Reading a nanobody's interface, one edit at a time

The surface this binder covers is mixed ground: a strand with greasy and polar side chains, a helix carrying both acidic and basic residues, and a polar loop rich in serine. It belongs to a PTB domain-containing engulfment adapter protein 1-like from lamiids, and the binder is a nanobody. No laboratory measurements went into this account; the structures and the effects on binding are all computational predictions. Residues are numbered in sequence along each chain.

Target: MISSCVLGNAAKSIVGTRRDEVYVAAVPLRATKGPAQLLMSTAYSFNLWDLQHFMVIINPNSSSLPSQALVYDFQPQDPESIAVAVAALSGRNVPGVVRMRTLKKLPTRKCWFAGYSKSDAIDAANKFNKGWETDLRIKHHDCRNYANGLVEYLTGTKAVLEHLRSSSVGKN

Starting binder: EVQLVESGGGLVQAGGSLGLSCSASGLTEEPAITGWYRQAPGKQREFVARILSGGGTSYADTVKGRFTISRDNAKNTVYLQMNSLKPEDTAVYYCSSYTSNGKEYWGQGTLVTVSS

Predicted structure:
Amino acid sequence: MISSCVLGNAAKSIVGTRRDEVYVAAVPLRATKGPAQLLMSTAYSFNLWDLQHFMVIINPNSSSLPSQALVYDFQPQDPESIAVAVAALSGRNVPGVVRMRTLKKLPTRKCWFAGYSKSDAIDAANKFNKGWETDLRIKHHDCRNYANGLVEYLTGTKAVLEHLRSSSVGKN
Amino acid sequence: EVQLVESGGGLVQAGGSLGLSCSASGLTEEPAITGWYRQAPGKQREFVARILSGGGTSYADTVKGRFTISRDNAKNTVYLQMNSLKPEDTAVYYCSSYTSNGKEYWGQGTLVTVSS
Repeated sequence: MISSCVLGNAAKSIVGTRRDEVYVAAVPLRATKGPAQLLMSTAYSFNLWDLQHFMVIINPNSSSLPSQALVYDFQPQDPESIAVAVAALSGRNVPGVVRMRTLKKLPTRKCWFAGYSKSDAIDAANKFNKGWETDLRIKHHDCRNYANGLVEYLTGTKAVLEHLRSSSVGKN
Repeated sequence: EVQLVESGGGLVQAGGSLGLSCSASGLTEEPAITGWYRQAPGKQREFVARILSGGGTSYADTVKGRFTISRDNAKNTVYLQMNSLKPEDTAVYYCSSYTSNGKEYWGQGTLVTVSS
């Protein structure tokens, strides 16, 4: 069972691990404008797992102050284009981009601990990203495939999103 | 076109100090990560220090406590202050930058030689 960022993070810190932590987070899919934004907002409001944007968070262990996390995700390169949005939702390949940004604190909701990286997670993620195909195709090569792939590369845990989905619906 | 230029390398005796700088030009967006790596003759390039866009820093264990990375956003410049230098710190030091859109840039390197 992959624990929440709040509870899991506290427990992992007490165990005294010295390794970089890896998390998965979900946020509403965003399109800057147009019908894709309306669709994503609606899907998020109904908690439709397949229509959420997933990203990977690295919380580096080896820091001086201030400590920061990094967020990695994969999304369309031109999210404001209506033509790109229509093509992506129709199942066509569109240009994608791997993105990275800093985060001052871990999210408290829709964030799950995925494991520890066996090596410097930032360098490993950078290497993974160099080999990542940037053509994006919803359901075949999208943000979910990226999150699963990067988590496996960093931690060895396979199919993390599928495990989270099973846990969230109360599996027996 | 994005360019990273390192400066400040040179010869210094053991126990001494040296400051490196990395100036960036042509950036259209703030880098998420800027870092220093080094490569000694016959060895693989290794991580030295990095600074995140929000100011968080991290260091390789071999330099922790002796090296300090910092940034001057007004000058688009990242610094590496190296104190208590040892002969094993001798290497070509490279600056790298990784932008939020997944692009990686490297400088050409600056040689640091630490004599005993």

In the starting model, the binder's Arg50 (CDR2) forms salt bridges with the target's Asp120 and Asp123 and packs against Ile122. Framework Tyr37 also hydrogen-bonds to Asp123. In CDR3, the binder's Glu104 pairs with the target's Lys130, Tyr98 packs on Met100 and Asn126, and Ser100 makes a backbone-to-backbone hydrogen bond with Met100. The binder's Ile33 (CDR1) sits on the target's Leu70 and Met100. Elsewhere in CDR2, Leu52 and Gly55 meet the target's Gln68, and Ser53 hydrogen-bonds to Thr102. Each round below changes the best design so far.

Round 1 makes S100N, in CDR3. In the event of S100N, predicted affinity for the target will probably stay put, and the best design so far is unchanged. Ser100 meets the target's Met100 through its backbone, and Asn100 keeps that same bond. The larger polar side chain adds no listed contact, which probably explains why little changes.

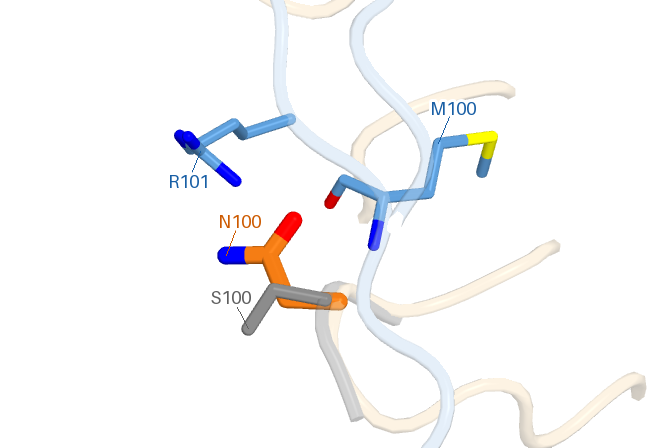
S100N in the binder, with the target's Met100 and Arg101; the old side chain is gray, the new one orange and the target's residues blue. The close-ups each come from a single predicted structure, whose polar contacts are dashed; a bond that most other predictions lack is treated as absent in the text.

Round 2 makes G54S/G56E/S100H, two edits in CDR2 and one in CDR3. The predicted effect on binding, judged against the best design so far, is a large reduction, so none of the three is kept. Before, Gly54 and Gly56 lightly touch the target's Gln68, Gly56 also grazes Pro66, and Ser100 holds its backbone bond to Met100. Afterward the model cannot place any of the three new residues reliably. With three edits at once, the blame can't be assigned.

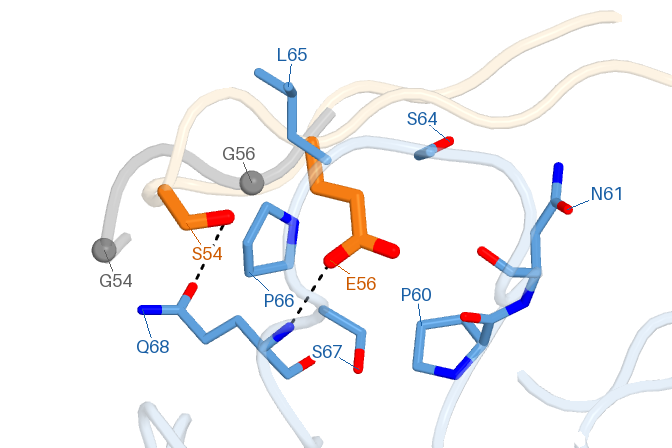
G54S and G56E in the binder, near the target's Ser64, Pro66 and Gln68.

Round 3 makes G56L/Y98F/G102F, one edit in CDR2 and two in CDR3. Mutant G56L/Y98F/G102F; target binding is predicted to be preserved, and the edits are not carried forward. Leu56 now packs on the target's Pro60, Ser62 and Gln68, with a backbone hydrogen bond to Gln68. Phe98 keeps the packing of Tyr98 on Met100 and Asn126. Phe102 replaces a glycine that only grazed Val98, and reaches Val98, Met100, Asn126 and Asn129. The extra contacts bring no predicted gain, and they don't show why.

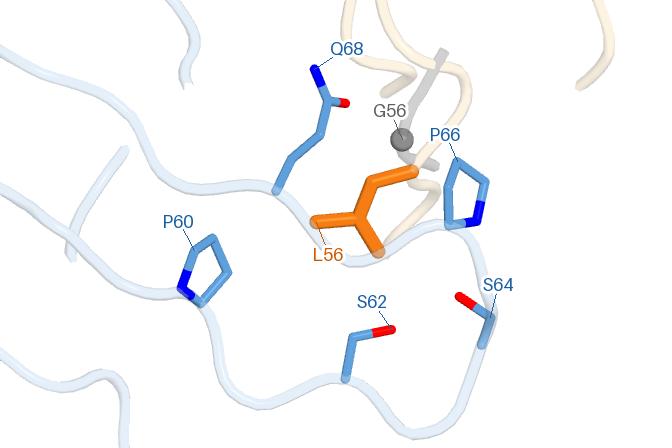
G56L in the binder, with the target's Pro60, Ser62 and Gln68.

Round 4 makes S58P, in CDR2. The S58P variant's affinity for the target is predicted to be maintained, and the best design so far stands. Ser58 lightly touches the target's Ser62 and Ser63; Pro58 packs on Pro60 instead. One small contact replaces another, which may be why the prediction hardly moves.

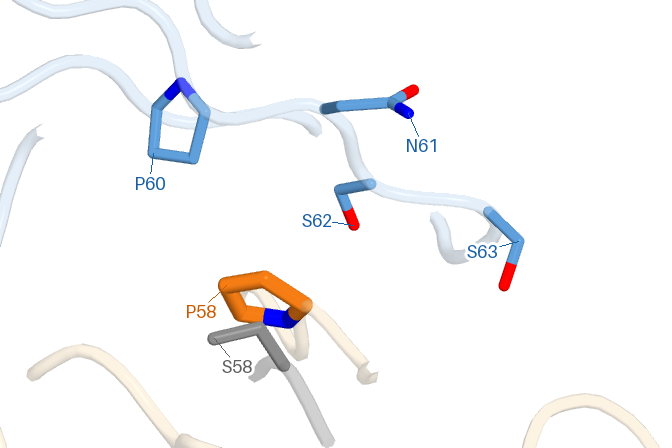
S58P in the binder, with the target's Pro60, Ser62 and Ser63.

Round 5 makes S100Y, in CDR3. S100Y likely makes the binder, relative to the best design so far, a looser binder, and Ser100 stays. The serine's backbone bond to the target's Met100 is no longer seen, because the model has no dependable placement for Tyr100. Asparagine was tolerated here, so the likelier problem is the tyrosine's bulk rather than the loss of serine itself.

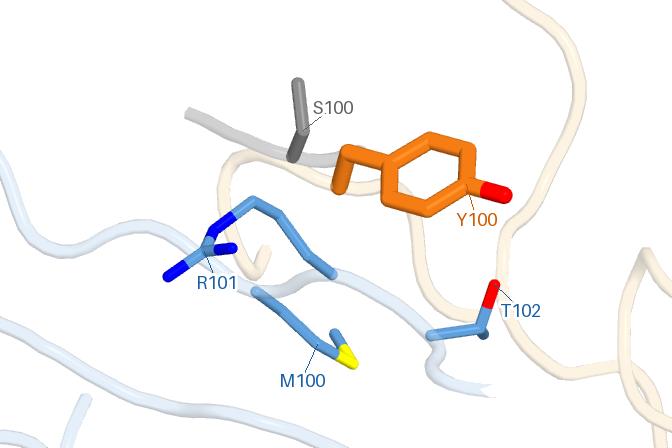
S100Y in the binder, with the target's Met100, Arg101 and Thr102.

Round 6 makes P31F/G56S/T99G, spread over CDR1, CDR2 and CDR3. Introduce P31F/G56S/T99G and what you get is no predicted shift in binding; the three edits are left behind. Position 31 has no lasting contact with the target before or after. Ser56 packs on the target's Gln68 and gains a backbone hydrogen bond to it, where Gly56 only grazed it and Pro66. Gly99, like Thr99, makes slight contact with Met100. The changes at the interface are small, in keeping with the outcome.

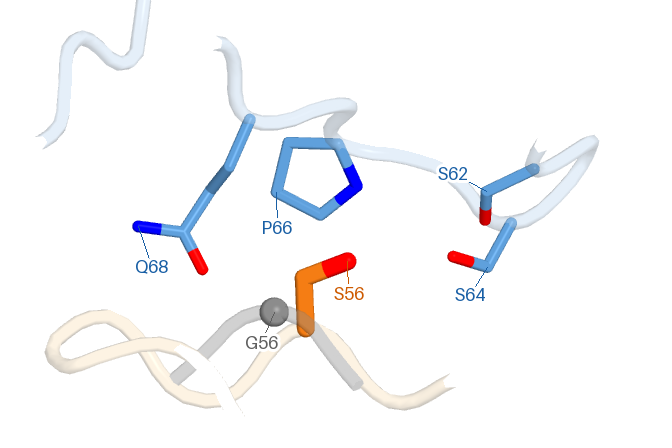
G56S in the binder, with the target's Ser62, Pro66 and Gln68.

Round 7 makes R50Y, in CDR2. In the event of R50Y, predicted affinity for the target will probably decrease, and by a large margin, so Arg50 stays. Arg50 bridges the target's Asp120 and Asp123 and packs on Ile122. The model finds no trustworthy position for Tyr50. Tyrosine has no positive charge to offer two aspartates, which is the probable reason.

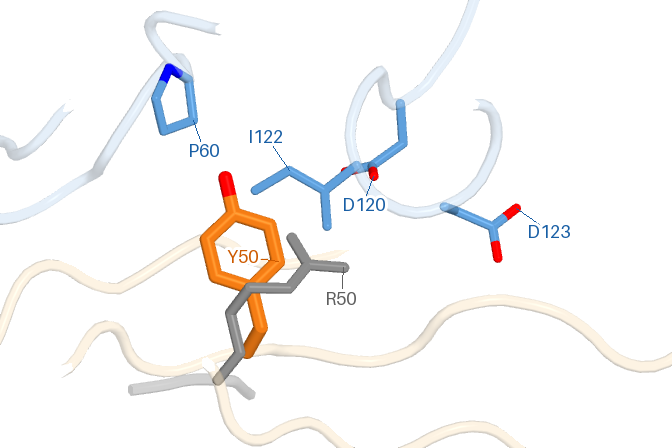
R50Y in the binder, with the target's Asp120, Ile122 and Asp123.

Round 8 makes R50K/L52H/E104Y, two edits in CDR2 and one in CDR3. The predicted effect on binding, judged against the best design so far, is a large reduction, and all three are dropped. At stake are Arg50's contacts with Asp120, Asp123 and Ile122, Leu52's packing on the target's Gln68, and Glu104's salt bridge with Lys130. None of the replacements settles into a reliable position. Lys50 keeps the positive charge, while Tyr104 gives up a negative one opposite a lysine, but the round cannot separate the three effects.

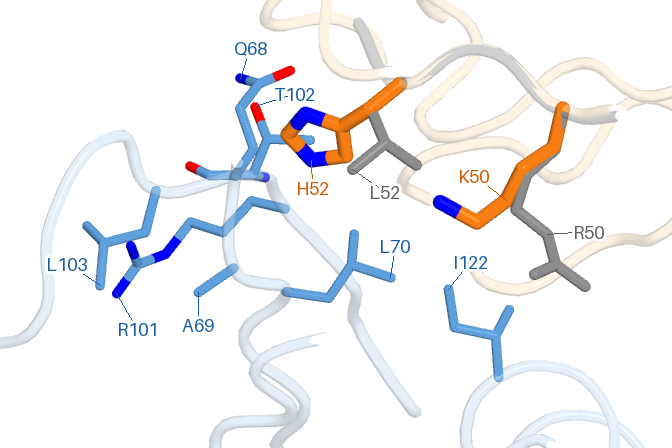
R50K and L52H, laid onto the earlier design's pose, near the target's Gln68, Leu70 and Ile122.

Round 9 makes S100A, in CDR3. Mutant S100A; target binding is predicted to be preserved, and Ser100 remains in the best design so far. Ala100 keeps the backbone-to-backbone bond with the target's Met100. The serine hydroxyl made no listed contact, so removing it probably costs little.

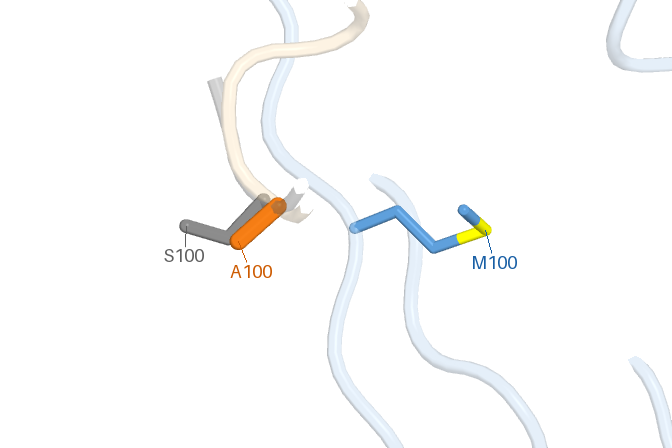
S100A in the binder, with the target's Met100.

Round 10 makes G56S/T57S/Y98Q, two edits in CDR2 and one in CDR3. The G56S/T57S/Y98Q variant's predicted affinity for the target increased, and all three edits are carried forward. Ser56 now hydrogen-bonds to the target's Ser62 and to the backbone of Pro66, bonds through its own backbone to Gln68, and packs on Ser67 and Gln68. Ser57 replaces a threonine that lightly touched Ser62, Ser63 and Ser64; it bonds to Ser64 and makes backbone bonds to Ser62 and Ser64. Gln98 keeps the packing of Tyr98 on Met100 and Asn126 and adds a hydrogen bond to Asn126. Small polar side chains plausibly suit this polar loop, though the gain belongs to the trio. G56S had already appeared in a round that brought no change.

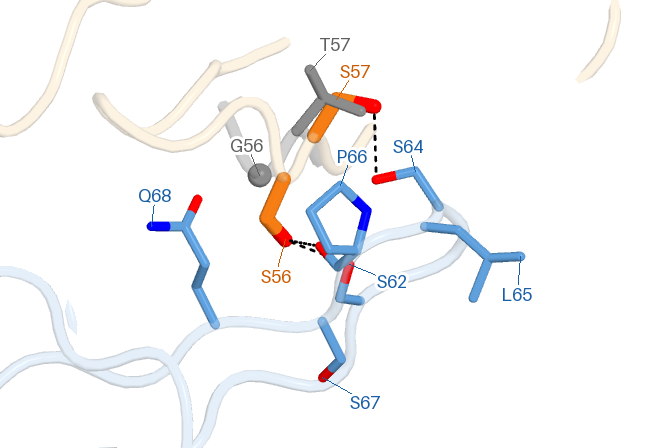
G56S and T57S in the binder, with the target's Ser62, Ser64, Pro66 and Gln68.

Round 11 makes S100G, in CDR3. S100G likely makes the binder, relative to the best design so far, a tighter binder, and Gly100 is carried forward. The backbone bond to the target's Met100 survives, while the binder's Gln98 loses its packing on Met100. The contacts alone don't account for a gain; less bulk at position 100 may help.

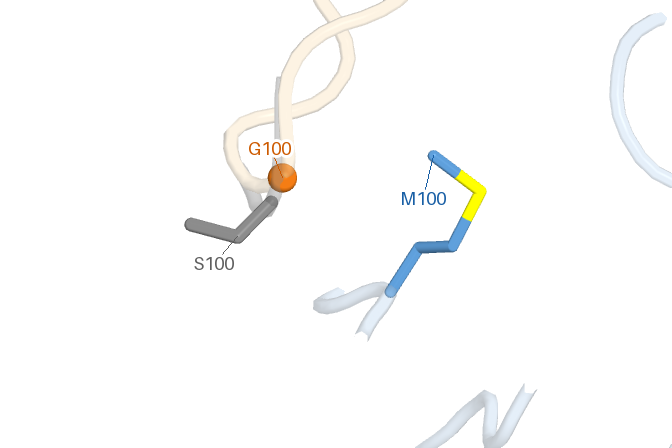
S100G in the binder, with the target's Met100.

Round 12 makes A32W, in CDR1. Introduce A32W and what you get is a large predicted decline in binding, so Ala32 stays. Ala32 only grazes the target's Met100 and Thr102. Trp32 packs on Met100, Arg101 and Thr102 and hydrogen-bonds to the backbone of Met100. Elsewhere, the binder's Ser56 gains a bond to the backbone of Pro66, and Glu104 loses one to Asn126. On contacts alone this looks richer, so the list does not explain the drop; tryptophan's sheer size may be the trouble.

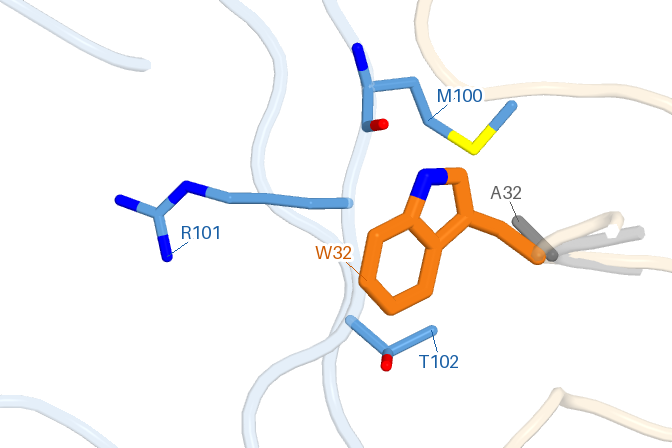
A32W in the binder, with the target's Met100, Arg101 and Thr102.

Round 13 makes G100I, in CDR3. In the event of G100I, predicted affinity for the target will probably decrease, and Gly100 is retained. Ile100 still makes the backbone bond to the target's Met100, so the loss isn't in that contact. A bulky side chain is again the likely culprit, as with tyrosine.

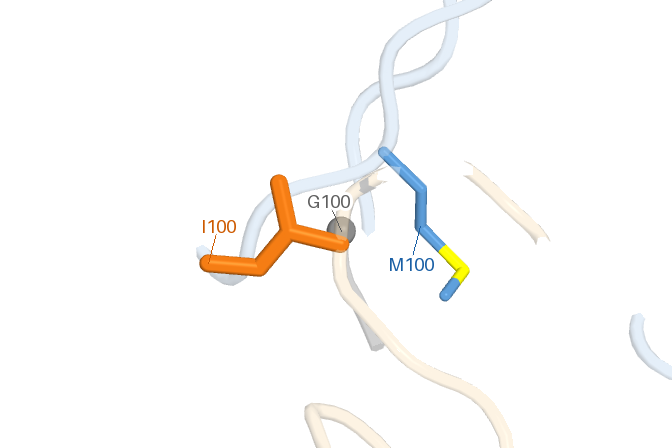
G100I in the binder, with the target's Met100.

Round 14 makes A32V, in CDR1. The predicted effect on binding, judged against the best design so far, is an improvement, and Val32 is carried forward. Where Ala32 only grazed the target's Met100 and Thr102, Val32 packs on Met100 and Arg101. A modest increase in greasy surface probably suits the methionine.

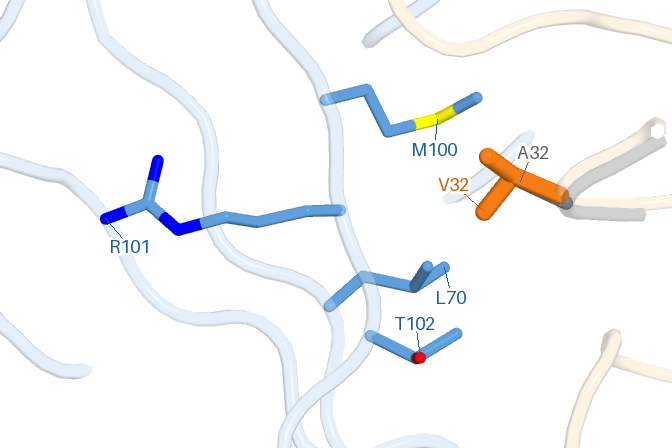
A32V in the binder, with the target's Met100, Arg101 and Thr102.

Round 15 makes I33M, in CDR1. Mutant I33M; target binding is predicted to be diminished, and Ile33 stays. Ile33 packs on the target's Leu70 and Met100; Met33 keeps Met100 but trades Leu70 for Ile122. Nearby, the binder's Gln98 packs on Met100 instead of Asn126, though it gains a hydrogen bond to Asn126, and Glu104 loses its own bond to Asn126. Both side chains are greasy, so the lost contacts with Leu70 and Asn126 may matter more than polarity.

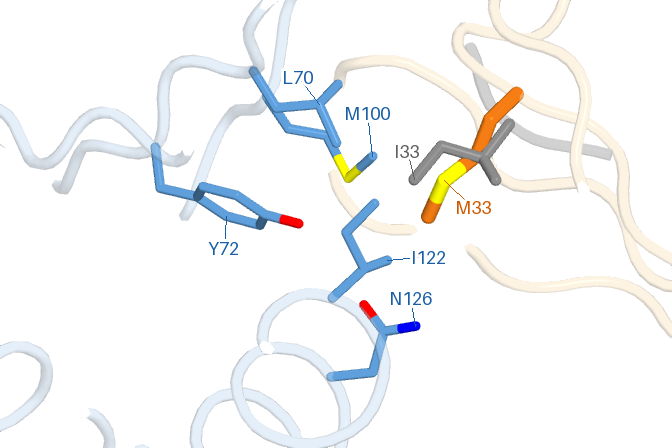
I33M in the binder, with the target's Leu70, Met100 and Ile122.

Round 16 makes R50N, in CDR2. The R50N variant's predicted affinity for the target decreased, by a large margin, and Arg50 stays. The salt bridges to the target's Asp120 and Asp123 and the packing on Ile122 have no replacement, since Asn50 has no dependable position in the model. Asparagine is polar but uncharged, so the missing positive charge is again the likely cause.

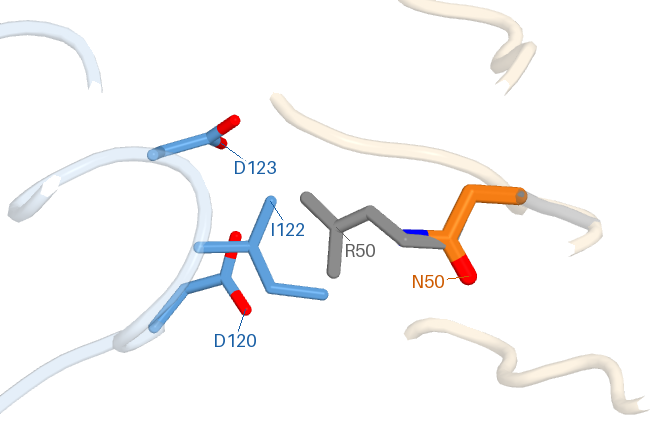
R50N, laid onto the earlier design's pose, with the target's Asp120, Ile122 and Asp123.

Round 17 makes S57T, in CDR2. S57T likely makes the binder, relative to the best design so far, neither tighter nor looser, and Ser57 stays. Thr57 keeps the hydrogen bond to the target's Ser64 but loses the backbone bonds to Ser62, Ser63 and Ser64. Both residues carry a hydroxyl, which may be what counts here.

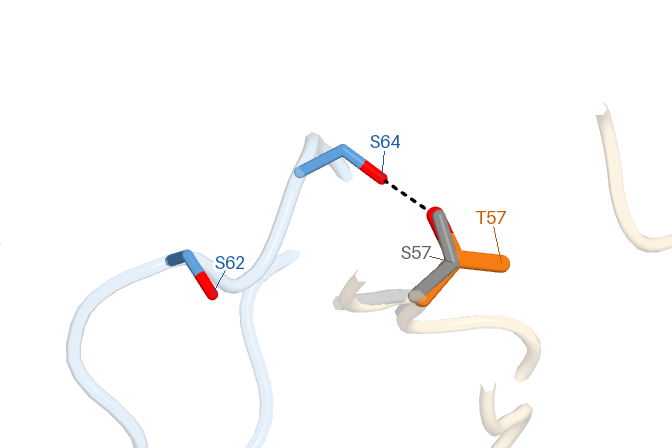
S57T in the binder, with the target's Ser62 and Ser64.

The overall best is therefore the design from round 14, which carries A32V/G56S/T57S/Y98Q/S100G and is predicted to bind far better than the start.

Final binder: EVQLVESGGGLVQAGGSLGLSCSASGLTEEPVITGWYRQAPGKQREFVARILSGGSSSYADTVKGRFTISRDNAKNTVYLQMNSLKPEDTAVYYCSSQTGNGKEYWGQGTLVTVSS

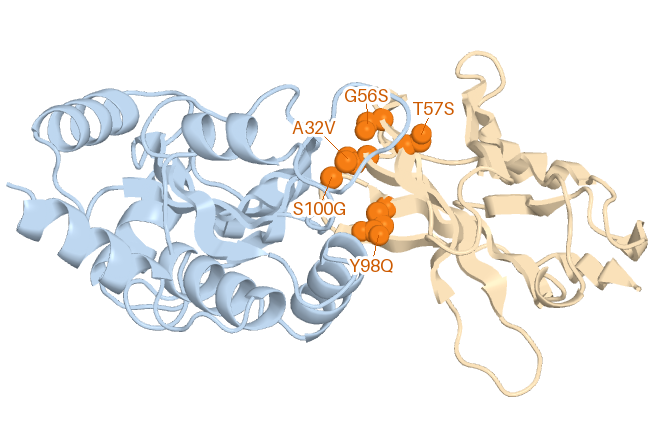
The whole final complex, with the target in pale blue, the binder in pale orange, and the side chains that differ from the start as orange spheres.

What does this target want from a binder? Above all, the predictions favor arginine at position 50, facing the target's Asp120 and Asp123. Tyrosine and asparagine each cost a great deal there, and lysine appeared only in a combination that failed badly. Glu104, opposite the target's Lys130, looks worth keeping for its matching charge, although it was changed only in that same combination.

Around the target's Met100, the predictions favor greasy side chains of measured size. At position 32, valine does better than alanine, while tryptophan does far worse despite its many contacts. At position 33, isoleucine, which reaches both Leu70 and Met100, beats methionine. Position 100 wants to be small: glycine comes out ahead of serine, alanine and asparagine make no difference against serine, and tyrosine and isoleucine both hurt. The backbone bond to Met100 is worth having but doesn't guarantee a good result, since isoleucine kept it.

Facing the target's loop from Ser62 to Gln68, small hydroxyl side chains at positions 56 and 57 are a reasonable choice, together with glutamine at 98 beside Asn126. Those three improved the prediction only as a group, so their separate shares are unknown, and serine and threonine look interchangeable at 57. What to avoid is clearer: removing the positive charge at 50, putting bulk at 100, or filling 32 with a large aromatic ring. A longer list of contacts is not, by itself, a sign of a better predicted binder.